# Residue-level determinants of nanobody recognition on the Xre/MbcA/ParS-like antitoxin domain

The surface covered by the binder is a strip of aliphatic side chains edged with lysines and glutamates, lying mostly on helices of the target, the Antitoxin Xre/MbcA/ParS-like toxin-binding domain-containing protein from Flavobacteriaceae. The binder is a nanobody of 120 residues. Every structure and every binding outcome in this section came from computation; none was measured at the bench.

Target sequence: MQDLKKELIDLKKYGESVFEDKTNFEKWLKTKSKALGGITPESLLNSARGIQKVMDALGRIEHGILA

Starting nanobody sequence: QVQLQESGGGLVQAGGSLRLSCAASGSIAGSLLTGWYRQAPGKQRELLASIILFDGTNYADSVKDRFTISRDNAKNTVYLQINSLKPEDTAVYYCNSLIEEENGDVEDYWGQGTQVTVSS

The predicted pose of the binder on its target:
């Protein structure tokens, strides 16, 4: 079981930056995402790989503020 | 500032159970991760269980069938139920919380630990 503290700090800072609103980011974390295969982003945060998948999804949203 | 205080440790026979408590003073708003670690003599500290953000729970494989983490937000308290204890579970158990302060800084808080001793 890995210590994921740095990854979670990075995720929180990036996600809040992308959404520009802590509440909207937290809502996104709790909402099932088709882009993630119908699971919540929060459900992936128990591993470094899962956190990276959520980081990638945030990157697409930041890019797709364009979409 | 948050202070964490563990309680509920002690001496217990193999096969027994304990419930460890971690009481937080002050606000724990913004907690990114709250978890339980243990450290046995001569061993590295190991993460046993955590609550990640709101409802995410994660467990070390060595304990996932015997230990349960839970949180009571009204009491600012996190619990670890430790069942079917073995002599190998003998260790100091630590509570830890990673909390974003009002100024945006993330602080890592640790309790002082509670001893669990399991006799055969």
């Amino acid at each position: 079981m890995q210590d994921l503290k740095k990854e979670l700090i990075d995720l929180k800072k990036y996600g809040e930056s992308v959404f520009e609103d802590k509440t909207n980011f937290e809502k996104w974390l709790k909402t099932k995402s088709k882009a993630l295969g119908g699971i919540t982003p929060e459900s992936l945060l128990n591993s470094a790989r899962g956190i990276q998948k959520v980081m990638d999804a945030l990157g697409r949203i930041e890019h797709g503020i364009l979409a | 500032q948050v202070q964490l205080q563990e309680s509920g440790g002690g001496l217990v026979q193999a096969g027994g159970s304990l419930r460890l408590s971690c009481a937080a003073s002050g606000s724990i708003a913004g907690s990114l991760l709250t978890g339980w670690y243990r450290q046995a003599p001569g061993k590295q500290r190991e993460l046993l269980a955590s609550i990640i953000l709101f409802d995410g729970t994660n467990y070390a494989d060595s304990v996932k069938d015997r230990f349960t983490i839970s949180r009571d937000n009204a009491k600012n308290t996190v619990y670890l139920q430790i069942n079917s204890l073995k002599p190998e579970d003998t260790a100091v158990y630590y509570c830890n919380s990673l909390i974003e302060e009002e100024n945006g800084d993330v602080e890592d808080y640790w309790g002082q630990g509670t001893q669990v001793t399991v006799s055969s």

Residues were numbered sequentially along each chain, not by an antibody scheme. On the target, the covered surface comprised helical residues from Lys5 to Glu16, from Lys22 to Lys30, and Glu42, together with the loop residues Met1 to Asp3, Leu45 and Asn46. In the starting model, CDR1 of the binder placed Leu32 against target Ile9 and Lys12, and Leu33 against target Leu8. CDR2 supplied Ile52, Leu53, Phe54, Asp55 and Asn58, which met target Leu8, Leu45, Glu26, Leu29, Lys30, Glu42, Met1 and Asn46. In CDR3, binder Glu100 and Asp108 formed salt bridges with target Lys12 and Lys5, while Leu98 and Val106 rested on target Ile9. This was the first working design.

## 1. Gly104Asp

The predicted binding outcome for Gly104Asp, in CDR3, was a wash relative to the working design. Gly104 had made no steady contact with the target, whereas Asp104 formed a salt bridge with target Lys22. The charges were complementary, but a single exposed ion pair may have added little net benefit. Gly104 was retained.

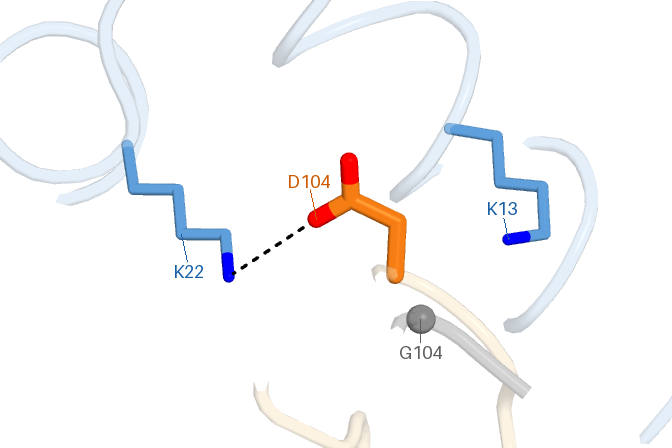
Close-up of Gly104Asp with target residues Lys13 and Lys22, the old side chain in gray, the new one in orange and the target in blue. Throughout, dashed lines are the polar contacts of just the one model drawn; some don't hold up in repeat predictions, and the text doesn't count them.

## 2. Phe54Asp

For the Phe54Asp mutant, in CDR2, binding was expected to be on par with the working design's. Phe54 had lain across target Glu26, Leu29, Lys30 and Glu42, and its backbone had hydrogen-bonded to Glu42. Asp54 gave up those contacts for a salt bridge with target Lys30, while sitting close to the like-charged Glu42. The new ion pair plausibly offset the lost hydrophobic contact. Phe54 stayed in place.

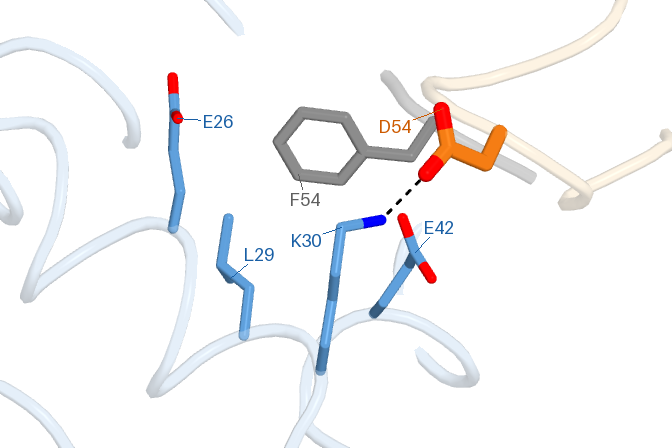
Close-up of Phe54Asp with target residues Glu26, Leu29, Lys30 and Glu42.

## 3. Leu53Phe/Phe54Leu

It was the paired substitution Leu53Phe/Phe54Leu, in CDR2, whose consequences were computed next: predicted binding worsened. Leu53 had touched target Leu45; Phe53 turned instead to target Glu26 and Leu29. Leu54 kept the side-chain contacts of Phe54 but lost its backbone hydrogen bond to target Glu42, and binder Ile52 no longer met target Leu8. Exchanging the aromatic and aliphatic residues may have disturbed the neighboring contacts, though the pair could not be separated here. Neither substitution was carried forward.

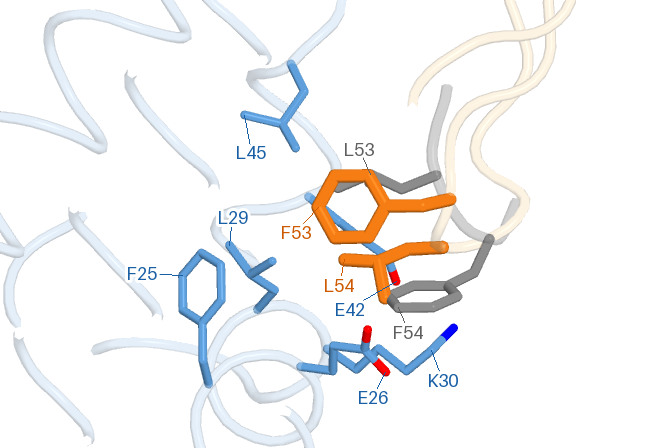
Close-up of Leu53Phe/Phe54Leu with target residues Phe25, Glu26, Leu29, Lys30, Glu42 and Leu45.

## 4. Leu32Tyr

The predicted outcome for Leu32Tyr, in CDR1, was a loss against the working design. Leu32 had packed against target Ile9 and Lys12. Tyr32 held both and also reached target Leu8, yet binder Ala60 lost its contact with target Met1. The larger, more polar tyrosine may have suited this mainly aliphatic spot less well, despite its additional contact. The working design kept Leu32.

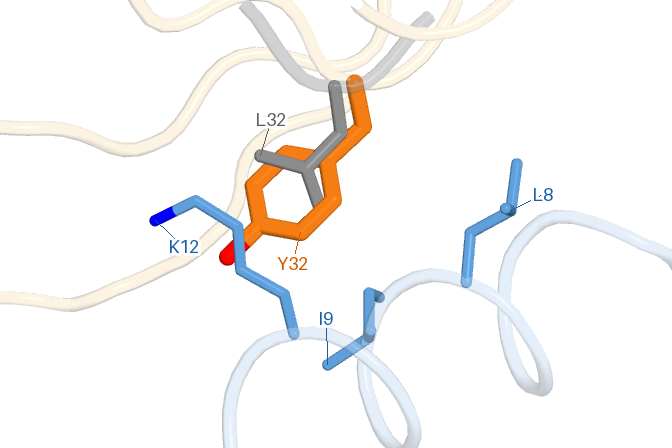
Close-up of Leu32Tyr with target residues Leu8, Ile9 and Lys12.

## 5. Asp108Glu

For the Asp108Glu mutant, in CDR3, modelled binding was about equal to that of the working design. Asp108 had formed a salt bridge with target Lys5, and Glu108 preserved it while also resting against the same lysine. Both side chains carry a negative charge, which probably explains why the exchange mattered so little. Asp108 was kept.

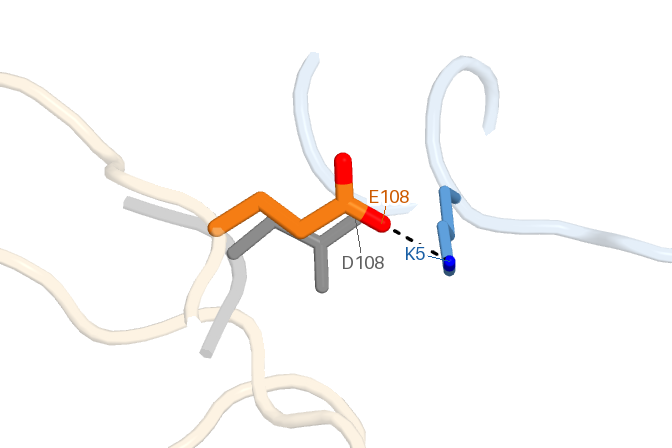
Close-up of Asp108Glu with target residue Lys5.

## 6. Leu53Phe

It was Leu53Phe alone, in CDR2, that was modelled in this mutant, and predicted binding worsened greatly. Leu53 had made a compact contact with target Leu45. No reliable placement emerged for Phe53, so its contacts could not be read. The bulk of the aromatic ring was perhaps poorly accommodated. The working design was unchanged.

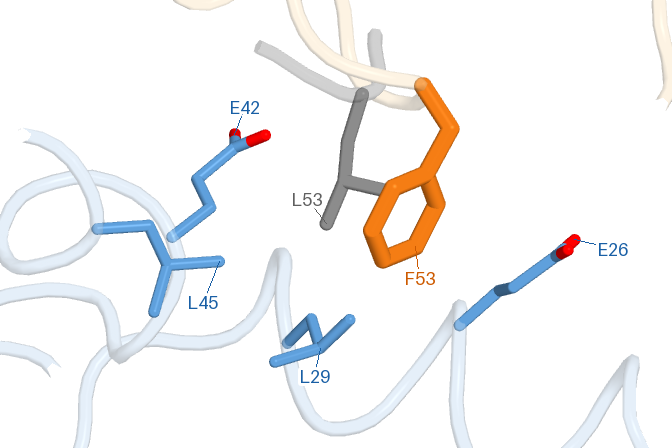
Close-up of Leu53Phe with target residues Glu26, Leu29, Glu42 and Leu45.

## 7. Gly56Lys

The predicted outcome for Gly56Lys, in CDR2, was a loss compared with the working design. Gly56 had only grazed target Glu42, while Lys56 lay against both Glu42 and Ser43 of the target. A positive charge beside a glutamate would ordinarily be favorable, so these contacts did not explain the result. Gly56 remained.

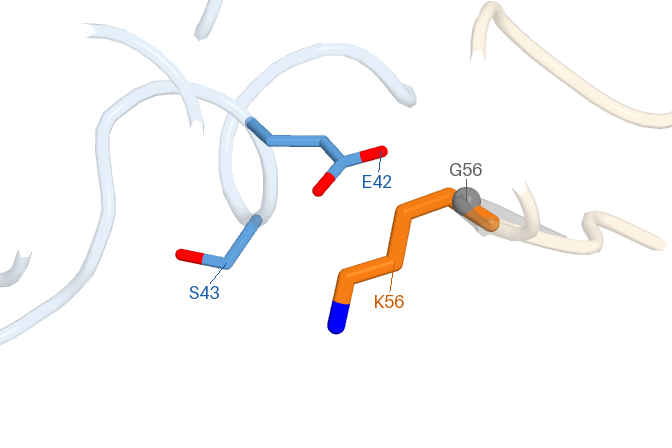
Close-up of Gly56Lys with target residues Glu42 and Ser43.

## 8. Ile52Trp

For the Ile52Trp mutant, in CDR2, binding was expected to be far weaker than the working design's. Ile52 had bridged target Leu8 and Leu45, two aliphatic residues. The model could not position Trp52 with any certainty. Tryptophan is much larger than isoleucine, and its size may have been the difficulty. Ile52 was retained.

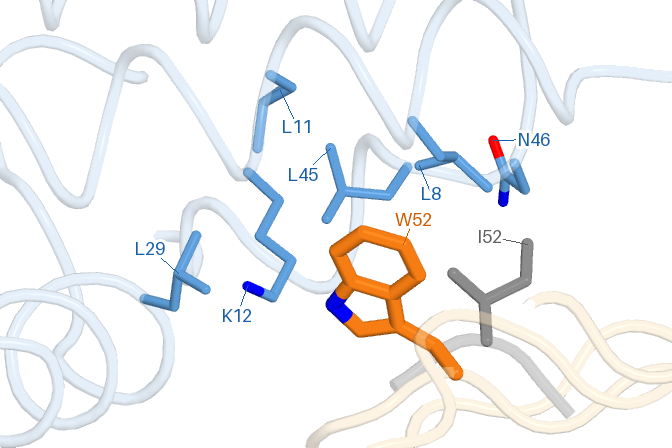
Close-up of Ile52Trp with target residues Leu8, Leu11, Lys12, Leu29, Leu45 and Asn46.

## 9. Leu32Val

It was Leu32Val, in CDR1, whose effect was computed here, and predicted binding improved. Val32 kept the contacts of Leu32 with target Ile9 and Lys12 and added target Leu8. Elsewhere, binder Asp55 gained a salt bridge with target Lys30, and the backbone of Gly104 a hydrogen bond to target Lys13; binder Leu33 lost target Leu8, and Glu100 its packing against target Lys12. A smaller aliphatic side chain may have fitted this spot better. Val32 entered the working design.

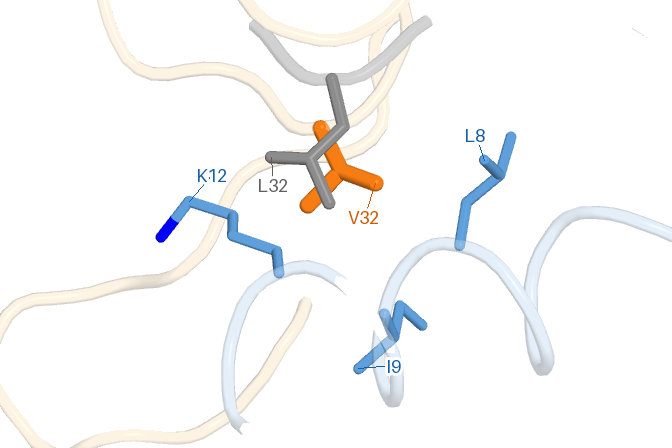
Close-up of Leu32Val with target residues Leu8, Ile9 and Lys12.

## 10. Phe54Asp/Asn96Trp

The predicted outcome for Phe54Asp/Asn96Trp, joining CDR2 and CDR3, was a severe loss against the working design. Phe54 had packed on target Glu26 and Leu29, with a backbone hydrogen bond to Glu42, and Asn96 had hydrogen-bonded to target Lys5. Neither replacement could be placed dependably. Tryptophan cannot reproduce the amide of asparagine, which may have contributed, but the model did not apportion the loss between the two substitutions. Both were dropped.

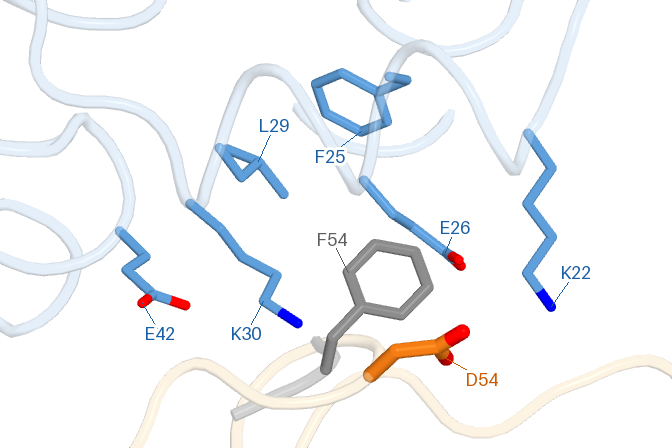
Close-up of Phe54Asp with target residues Lys22, Phe25, Glu26, Leu29, Lys30 and Glu42.

## 11. Val32Gly

For the Val32Gly mutant, in CDR1, binding was predicted to be far weaker than the working design's. Val32 had packed against target Leu8, Ile9 and Lys12. Glycine has no side chain with which to cover them, a likely reason for the loss, and its own position was uncertain in the model. Val32 stayed.

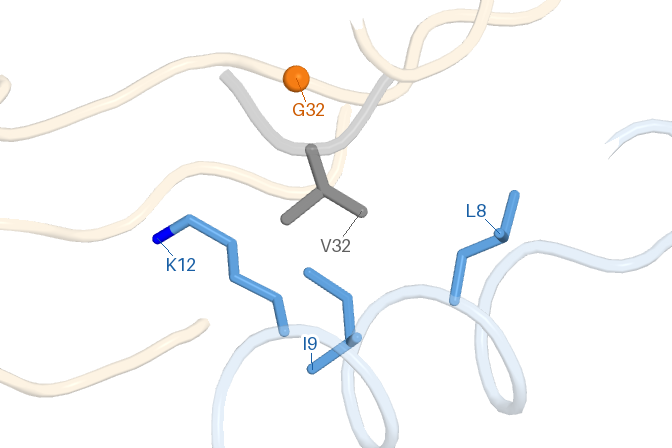
Close-up of Val32Gly with target residues Leu8, Ile9 and Lys12.

## 12. Leu53Tyr

It was Leu53Tyr, in CDR2, that was examined in this mutant, and predicted binding worsened greatly. Leu53 had by then touched target Lys12 as well as Leu45. Tyr53 found no trustworthy position. As with phenylalanine at this site, an aromatic ring may have been too bulky. Leu53 was kept.

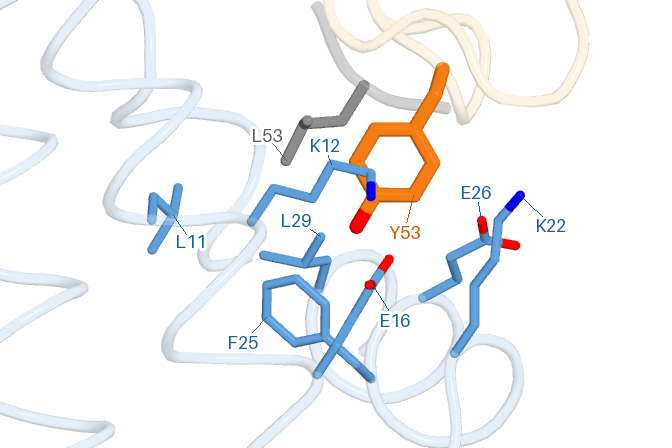
Close-up of Leu53Tyr with target residues Leu11, Lys12, Glu16, Lys22, Phe25, Glu26 and Leu29.

## 13. Phe54Pro

The predicted outcome for Phe54Pro, in CDR2, was a heavy loss relative to the working design. Phe54 had contributed hydrophobic contact with target Glu26 and Leu29 and a backbone hydrogen bond to target Glu42. Pro54 was not placed with confidence. Proline lacks the aromatic ring and has no backbone NH, so either difference may have mattered. Phe54 remained in the working design.

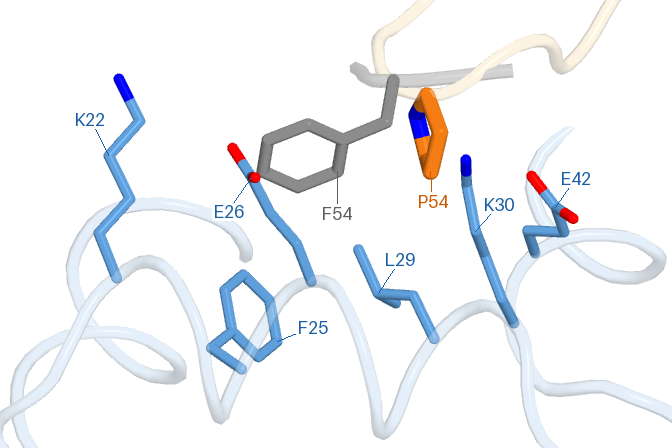
Close-up of Phe54Pro with target residues Lys22, Phe25, Glu26, Leu29, Lys30 and Glu42.

## 14. Thr57Arg/Asn58Leu

For the Thr57Arg/Asn58Leu mutant, in CDR2, binding was expected to be stronger than the working design's. Position 57 made no steady target contact before or after. Asn58 had touched target Met1 and Asn46; Leu58 kept both and added Leu45. Binder Phe54 also reached target Phe25, and Glu100 gained a salt bridge with target Lys13, although the backbone hydrogen bonds from Phe54 and Asp55 to target Glu42 disappeared. Leucine's hydrophobicity suited Met1 and Leu45, but the share owed to Arg57 was unresolved. Both substitutions were carried forward.

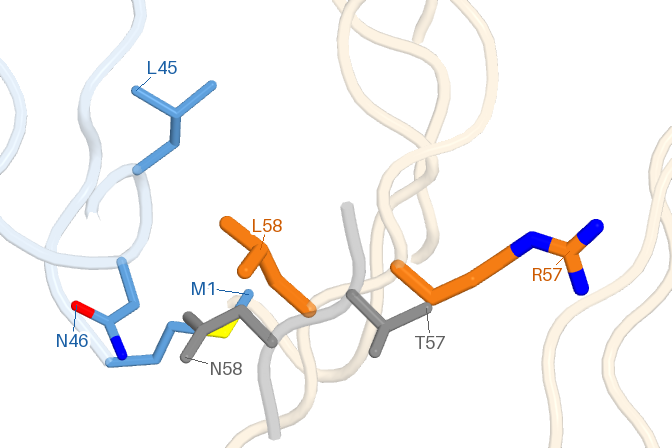
Close-up of Thr57Arg/Asn58Leu with target residues Met1, Leu45 and Asn46.

## 15. Gly56Leu

It was Gly56Leu, in CDR2, whose consequences were computed against this updated design, and predicted binding improved. Gly56 had offered target Glu42 only a backbone hydrogen bond. Leu56 replaced it with side-chain contact to target Glu42 and Leu45, while binder Leu53 let go of target Leu11. The added hydrophobic contact with Leu45 probably helped. Leu56 joined the working design.

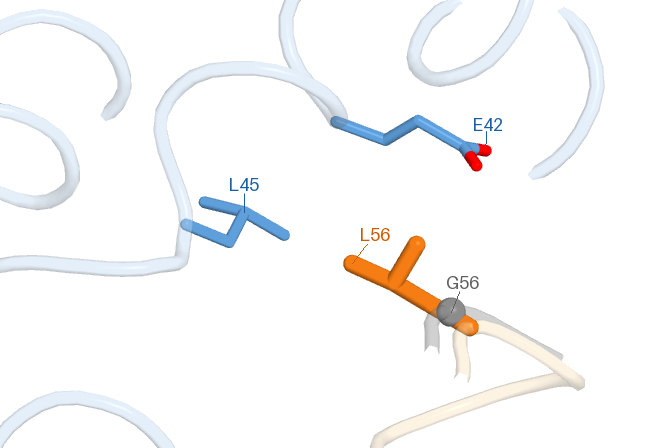
Close-up of Gly56Leu with target residues Glu42 and Leu45.

## 16. Ser50Arg/Tyr59Gly

The predicted outcome for Ser50Arg/Tyr59Gly, in CDR2, was a large loss compared with the working design. Ser50 and Tyr59 had each made only marginal contact with target Met1. Arg50 gained a salt bridge with target Asp3 and a hydrogen bond to its backbone, and Gly59 still skirted Met1, but binder Leu58 lost its packing there. That lost hydrophobic contact may have contributed, yet the contacts did not account for so large a drop. Neither substitution was adopted.

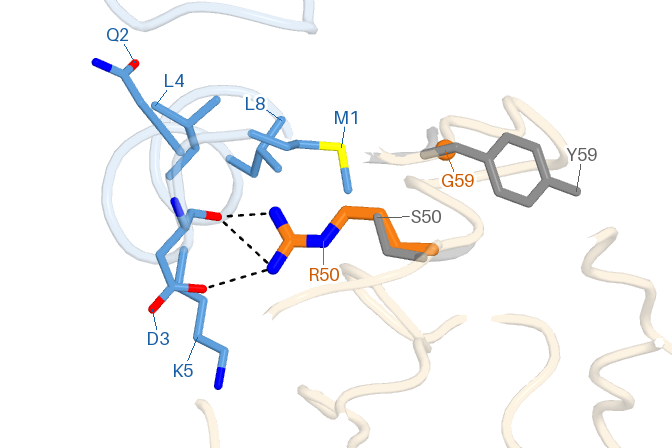
Close-up of Ser50Arg/Tyr59Gly with target residues Met1, Gln2, Asp3, Leu4, Lys5 and Leu8.

## 17. Val32Trp/Leu56His

For the Val32Trp/Leu56His mutant, spanning CDR1 and CDR2, binding was predicted to be far weaker than the working design's. Val32 had packed on target Leu8, Ile9 and Lys12, and Leu56 on target Glu42 and Leu45. Neither new side chain settled into a credible position. Exchanging compact aliphatic residues for a bulky aromatic and a polar ring may have been unfavorable, but the two effects were not separated. The working design retained Val32 and Leu56.

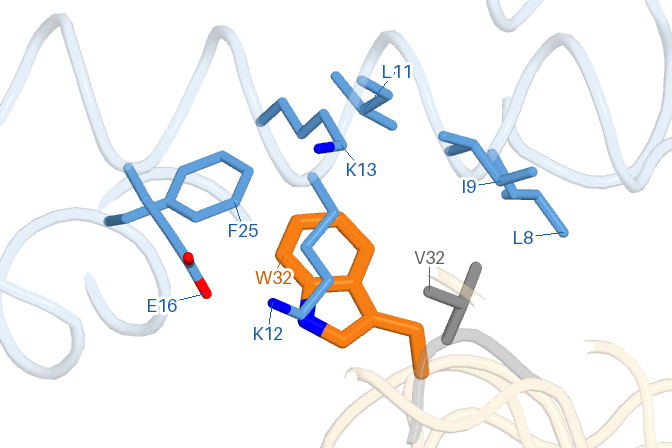
Close-up of Val32Trp from the mutant, laid onto the earlier design's pose, with target residues Leu8, Ile9, Leu11, Lys12, Lys13, Glu16 and Phe25.

## The final design and what the target favored

The overall best design carried Leu32Val, Gly56Leu, Thr57Arg and Asn58Leu, and its predicted binding was far better than that of the starting nanobody.

Final nanobody sequence: QVQLQESGGGLVQAGGSLRLSCAASGSIAGSVLTGWYRQAPGKQRELLASIILFDLRLYADSVKDRFTISRDNAKNTVYLQINSLKPEDTAVYYCNSLIEEENGDVEDYWGQGTQVTVSS

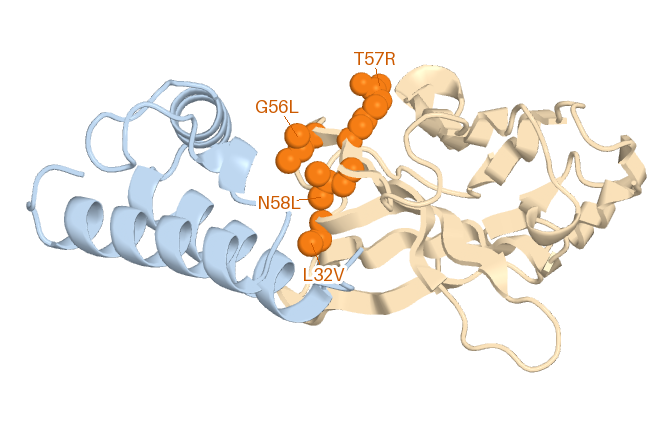
The whole final complex, with the target in pale blue, the binder in pale orange and the side chains that differ from the start as orange spheres.

The predictions favored a binder that met the target's aliphatic strip with compact, nonpolar side chains. At binder position 32, facing target Leu8, Ile9 and Lys12, valine surpassed leucine; tyrosine and glycine were unfavorable, and tryptophan failed in a paired mutant. Binder Ile52 and Leu53 were best left aliphatic, since tryptophan at 52 and phenylalanine or tyrosine at 53 all lowered predicted binding. Leucine was favored at 56, beside target Glu42 and Leu45, whereas lysine was not. Leucine at 58, near target Met1, came with a gain, but only together with Arg57.

Position 54 was less clear-cut. Phenylalanine served well against target Glu26 and Leu29, and proline was strongly disfavored; aspartate was tolerated in the starting design, but its later loss was confounded with Asn96Trp. In CDR3, the predictions supported keeping an acidic residue at 108 opposite target Lys5, where aspartate and glutamate were nearly equivalent. Glu100, opposite target Lys12 and Lys13, and Asn96, opposite target Lys5, also appeared worth keeping, though Glu100 was never varied and Asn96 only in a pair.

The predictions therefore advised against large aromatic residues at 52 and 53, loss of the side chain at 32, and reliance on new salt bridges alone: Gly104Asp gained one without benefit, and Ser50Arg/Tyr59Gly gained one amid a large predicted loss.